Engineer: An exposed isoleucine, with a proline nearby and acidic side chains alongside, marks this site on the archaeal large ribosomal subunit protein eL18. The binder is a 64-residue minibinder.

Target: MKRIRKTDPSLVILIEDLKRESRDGGTAIWRDIARRLEKPKRNWAEVNISRLERYADDGDTIIVPGKVLGAGNLSKKLTVAAYRFSESAREMIEKAGGRNLTIEELVEENPSGSGVRIMR

Starting design: QKEFEEKALKEAEEAIEYAKKKGLKEFYDYLVKLYKAMKKAKSARSFKYYYRLLKKIIKMLKQQ

How do they meet?

Analyst: Structures and outcomes here are all computed, with no experiment behind them. The binder uses its second and third helices. Its Y30, L53, K56, I57 and M60 surround that isoleucine, target I13, while its E26 and F27 rest on target P9. Binder R45, S46, Y49 and Y50 gather at target E108, and binder R52 pairs with target D17 and E21.

Engineer: With the starting design as the current lead, what is the expected affinity change for F27M/Y49F/Y50H/M60F?

Analyst: A large decrease, with no reliable placement on the target. In the lead, binder Y49 hydrogen-bonds to target D17 and the backbone of E104, and phenylalanine lacks its hydroxyl. That may matter, but the other edits change side chains lying against target P9, V12, I13 and E108, so none can be singled out.

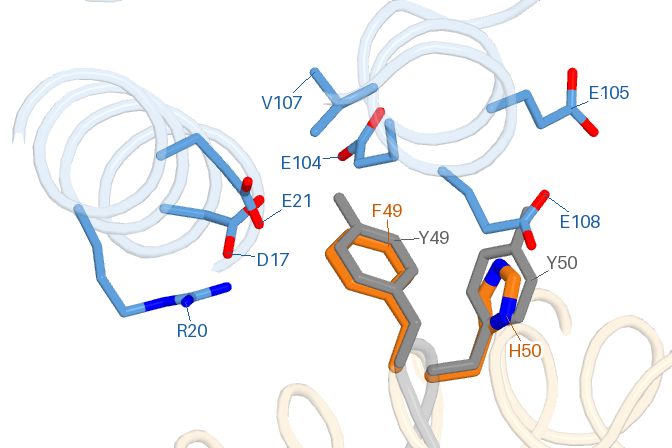
Y49F and Y50H are laid onto the earlier pose near target D17, E104 and E108, with old side chains gray, new ones orange and target residues blue. The close-ups each come from a single predicted structure, whose polar contacts are dashed; the text follows the consensus of the predictions, so the two can differ.

Engineer: Is F27Y alone predicted to be a stronger binder than the current lead, or a weaker one?

Analyst: Neither; it is predicted to bind equivalently. Both rings sit against target P9 from helix 2, and the added hydroxyl finds no partner. The edit is not kept.

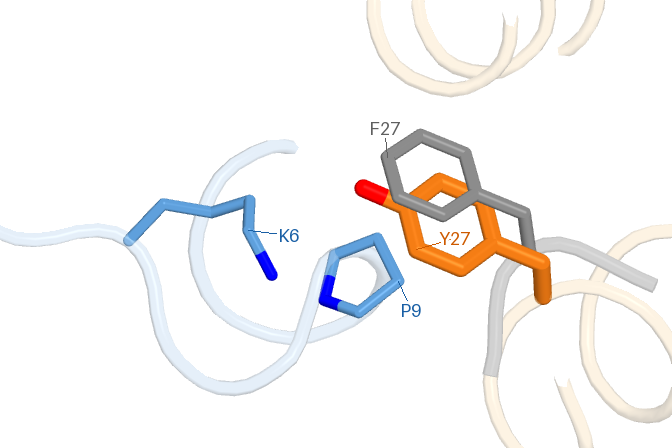
F27Y is shown beside target K6 and P9.

Engineer: Is F27Y/R45W/Y49H/I57K expected to bind more tightly than the current lead?

Analyst: No, far less tightly, and its modelled position is uncertain. Tryptophan cannot keep binder R45's salt bridge to target E108, histidine has less reach than binder Y49, and lysine brings charge where binder I57 meets the nonpolar target P9 and I13. Since F27Y is tolerated alone, these three are the likelier causes.

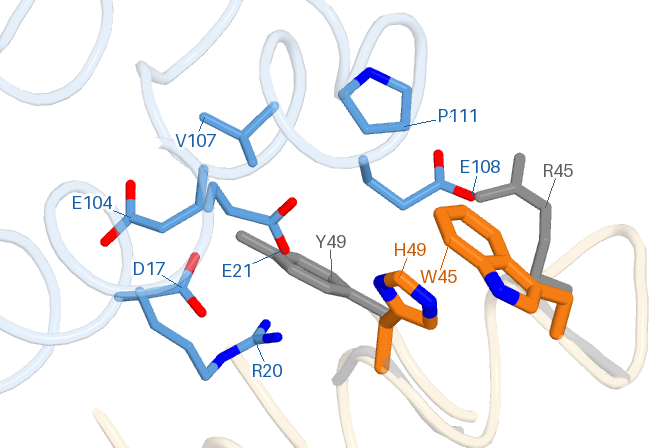
Y49H and R45W are overlaid on the earlier pose near target D17, E104 and E108.

Engineer: How should affinity change with E26V/F27L/Y30R/R52K?

Analyst: It is predicted to fall sharply, and no clear binding arrangement emerges. The helix 2 edits replace the side chains covering target P9, S10 and I13, removing both aromatic rings there. R52K keeps its charge but may pair differently with target D17 and E21. Their effects cannot be separated.

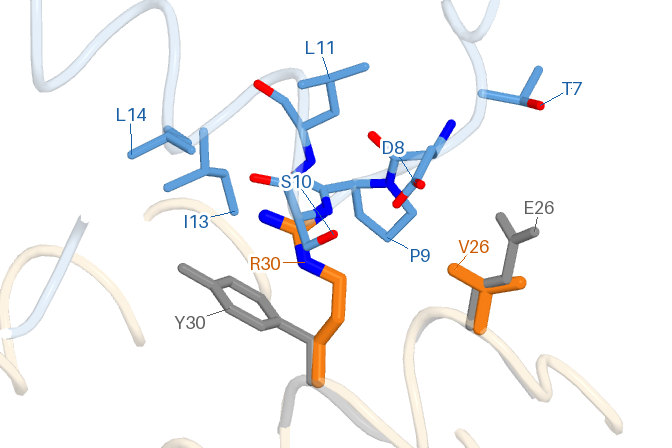
Y30R and E26V are superimposed on the earlier pose beside target P9, S10 and I13.

Engineer: Which better describes the E26L/L53Y/I57D/M60D variant, stronger or weaker?

Analyst: Much weaker in the prediction, which cannot settle where it sits. Binder L53, I57 and M60 form a nonpolar strip along helix 3 over target I13, with the latter two also reaching P9. Burying aspartates there is probably costly, though the bulkier tyrosine or the change at binder E26 could contribute.

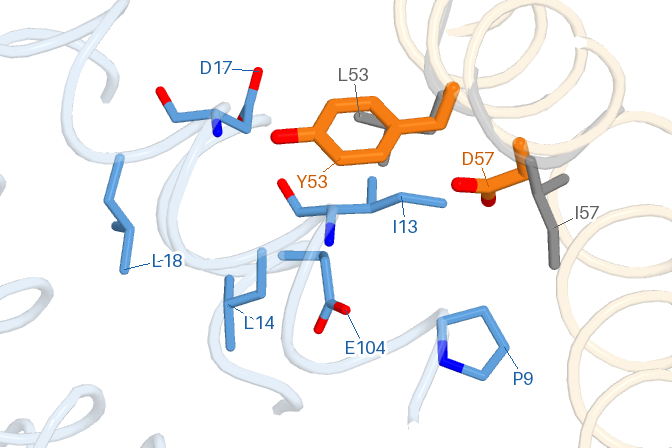
L53Y and I57D are laid onto the earlier pose near target P9, I13, D17 and E104.

Engineer: Does Y30M bind more tightly in the prediction?

Analyst: No, far less tightly, and this edit alone leaves no dependable predicted complex. Binder Y30 lies against target S10 and I13 and hydrogen-bonds to E104. A flexible methionine presumably cannot replace the broad, rigid face of the ring.

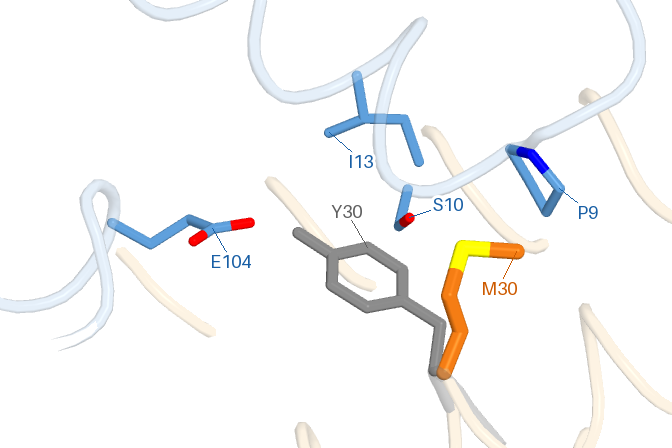
Y30M is overlaid on the earlier pose among target P9, S10, I13 and E104.

Engineer: What affinity change is expected for F27P/R45M/Y50L/I57L?

Analyst: A large decrease, again without a trustworthy placement. Proline may distort helix 2 where it meets target P9. The edits at binder R45 and Y50 take a salt bridge and a ring away from target E108, while I57L reshapes a side chain facing target P9 and I13. The loss belongs to the whole set.

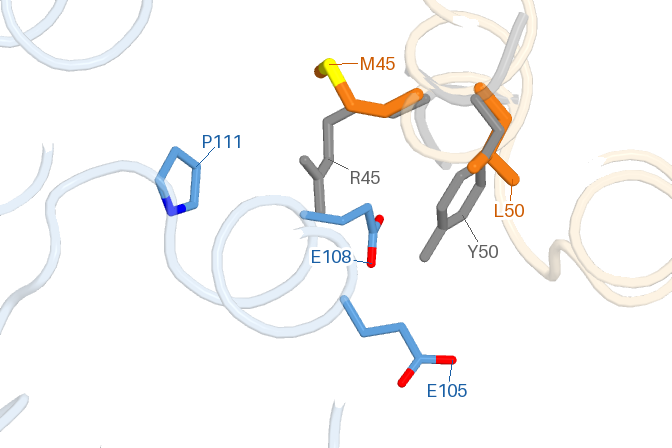
Y50L and R45M are superimposed on the earlier pose near target E105, E108 and P111.

Engineer: Is I57L by itself a stronger binder or a weaker one?

Analyst: A stronger one, as predicted, and it becomes the current lead. Leucine touches the same target residues, P9 and I13, so the contacts alone do not explain the gain. Its different branching may fit better, and leucine generally favors a helix more than isoleucine does. The previous variant thus contains an edit that helps on its own.

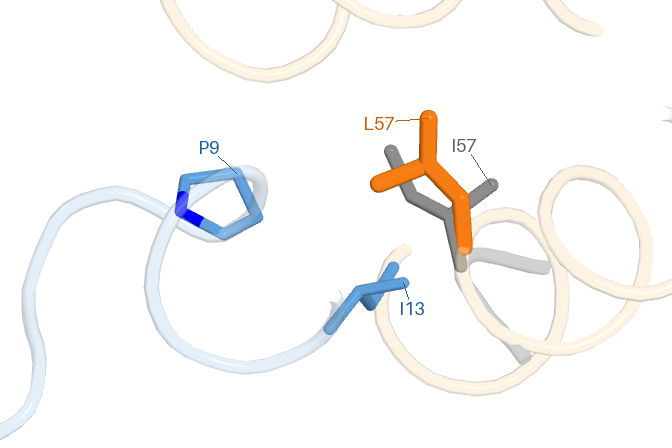
I57L is shown against target P9 and I13.

Engineer: Does adding Y50W tighten the predicted binding?

Analyst: Yes, and the current lead now carries Y50W/I57L. Tyrosine at this helix 3 position touches only target E108, whereas tryptophan spreads across E104, E105 and E108. Glutamates have nonpolar stems beneath their charged tips, and the larger ring probably gains by covering them.

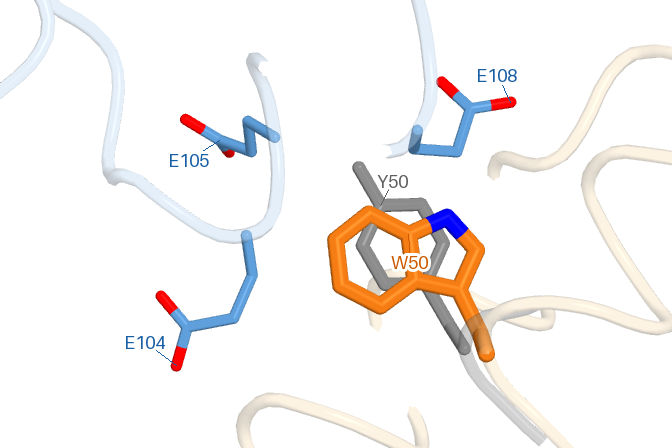
Y50W is shown with target E104, E105 and E108.

Engineer: What is the expected affinity change for K56H?

Analyst: None to speak of, so lysine stays. Binder K56 rests on target I13, near the like charge of R20. Histidine keeps the I13 contact, avoids that repulsion and hydrogen-bonds to target E16. However, binder Y49 stops packing against target D17, which may offset any benefit.

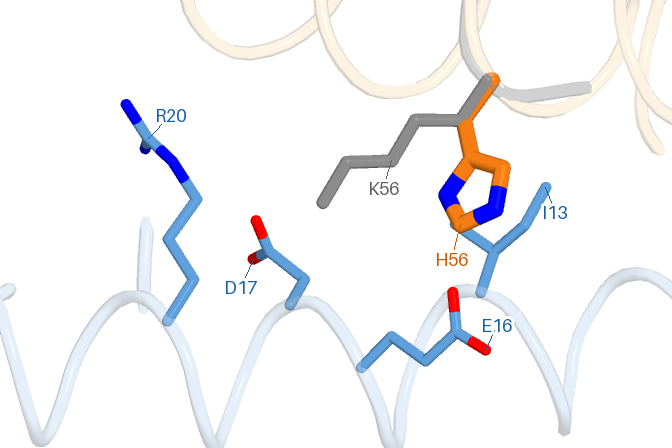
K56H is shown near target I13, E16, D17 and R20.

Engineer: Is E26D stronger or weaker than the current lead?

Analyst: Neither; predicted binding is equivalent, and the lead is unchanged. In this lead, binder E26 touches target P9 and lies near the similarly negative D8. The shorter aspartate keeps the P9 contact and here avoids D8, with no evident benefit.

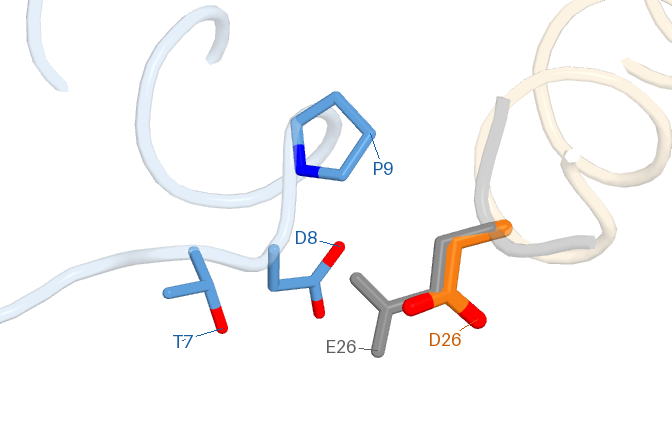
E26D is shown beside target T7, D8 and P9.

Engineer: Is L53N expected to hold the target more tightly?

Analyst: No, less tightly, so leucine stays. Binder L53 spans target I13, D17 and E104, while asparagine retains only I13. A smaller, polar side chain seems to fill this space between the target's helices less well.

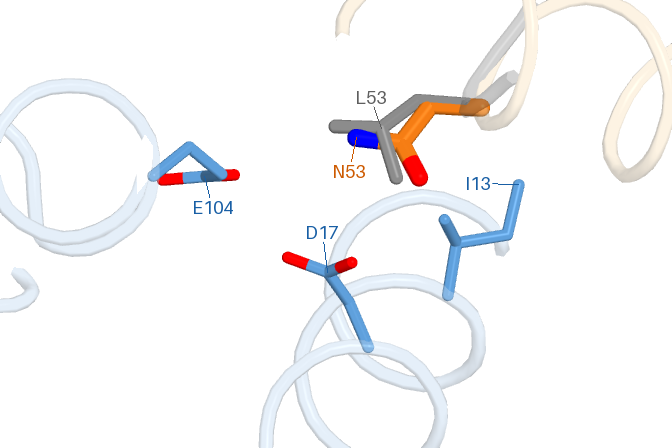
L53N is shown among target I13, D17 and E104.

Engineer: How does computed affinity change with Y30F?

Analyst: Hardly at all, and tyrosine is retained. Phenylalanine still covers target S10 and I13, although the hydrogen bond to target E104 disappears, as does binder L53's contact with that residue. Set beside Y30M, this suggests that the ring matters much more than its hydroxyl.

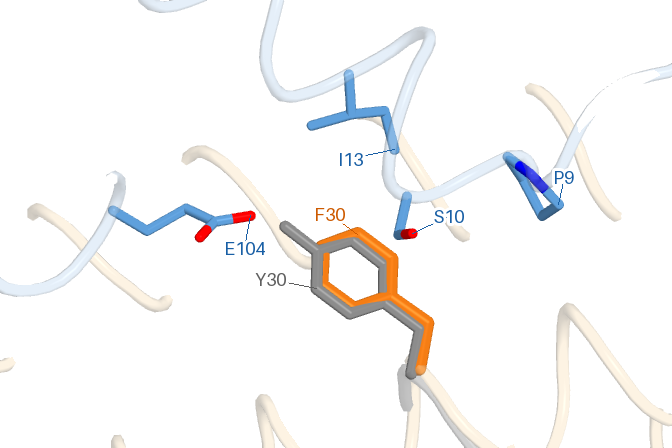
Y30F is shown with target P9, S10, I13 and E104.

Engineer: Which describes E26D/F27Y/L31A/K56R, a stronger binder or a weaker one?

Analyst: A stronger binder by prediction, and all four edits join the current lead. Binder R56 keeps the contact with target I13 and exchanges an unfavorable approach to R20 for a salt bridge with E16. Binder D26 and Y27 still touch target P9, with D26 near target D8, and binder Y49 loses its packing against target D17.

The salt bridge is a plausible cause, since E26D and F27Y each change little alone. Yet K56R is never isolated, and L31A could affect the fold, even though neither residue at binder position 31 steadily touches the target.

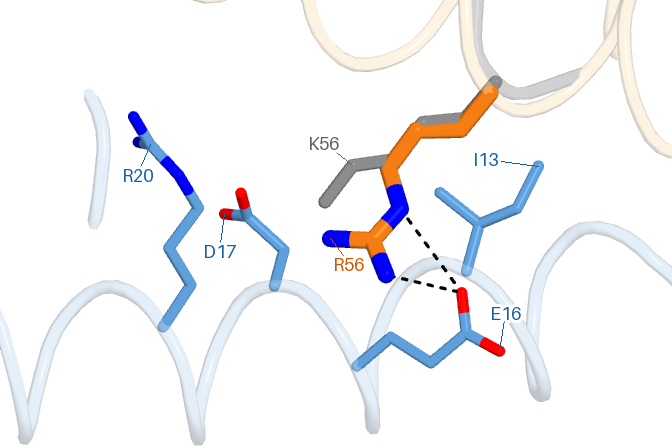
K56R is shown near target I13, E16, D17 and R20.

Engineer: Does K55R bind more tightly than this lead?

Analyst: No, just as tightly in the prediction, and it is not kept. Neither side chain at this helix 3 position makes lasting contact with the target, and the charge is unchanged.

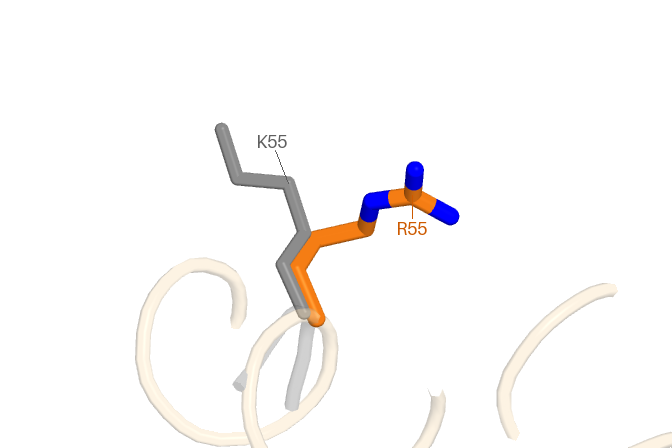
K55R is shown with no target residue close enough to draw.

Engineer: What change in affinity is expected from S46R?

Analyst: Nothing appreciable, so serine stays. Arginine replaces serine's hydrogen bond to target E108 with packing and a salt bridge. Meanwhile, binder R45 loses its own bridge to E108, and binder L53 loses contact with target E104. The neighboring arginines seem to compete for one partner.

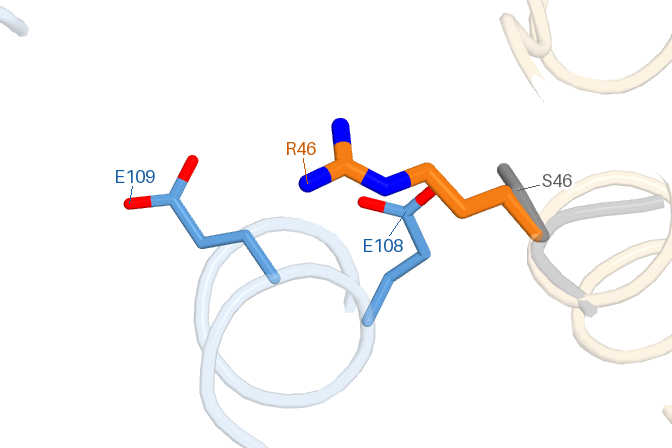
S46R is shown beside target E108 and E109.

Engineer: Is D26L a stronger or a weaker binder than the current lead?

Analyst: Neither; modelled binding is about equal, and aspartate stays. Leucine keeps the contact with target P9 and replaces the like-charge approach to target D8 with packing. That sounds favorable, but the charge here apparently costs little.

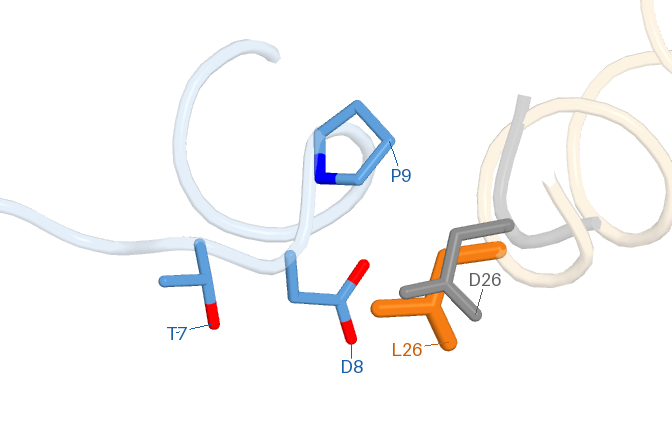
D26L is shown near target T7, D8 and P9.

Engineer: Which design is best overall?

Analyst: The one carrying E26D/F27Y/L31A/Y50W/K56R/I57L. It is predicted to bind far better than the starting design, with a confidently modelled interface.

Final design: QKEFEEKALKEAEEAIEYAKKKGLKDYYDYAVKLYKAMKKAKSARSFKYWYRLLKRLIKMLKQQ

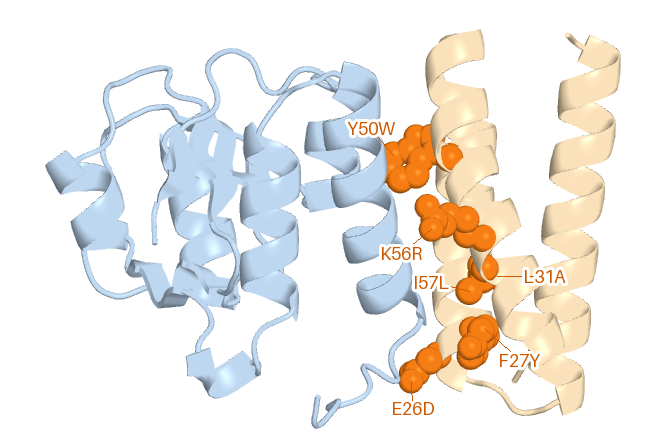
The final complex has the target in pale blue and the binder in pale orange, with side chains that differ from the start as orange spheres.

Engineer: What does this target want from a binder?

Analyst: The predictions favor a nonpolar cover over target P9 and I13, with an aromatic ring at binder position 30 and leucines at 53 and 57. Binder M60 completes that cover, though it is never changed alone. They also favor tryptophan at binder position 50, across target E104, E105 and E108.

Around this core, the best design meets the target's acids with polar partners: binder R45 and S46 with target E108, binder Y49 with target D17, binder R52 with target D17 and E21, and binder R56 with target E16. The individual worth of most of these pairs remains uncertain. Binder positions 26 and 55 tolerate the single edits tried, and 27 accepts phenylalanine or tyrosine.

The predictions argue against giving up the binder's ring at 30 or putting a small polar residue at 53. Less directly, from combined edits, they warn against charge at 57 and 60, proline in helix 2, and removing binder R45 or Y49. A new polar contact may bring no predicted gain when it displaces an existing one.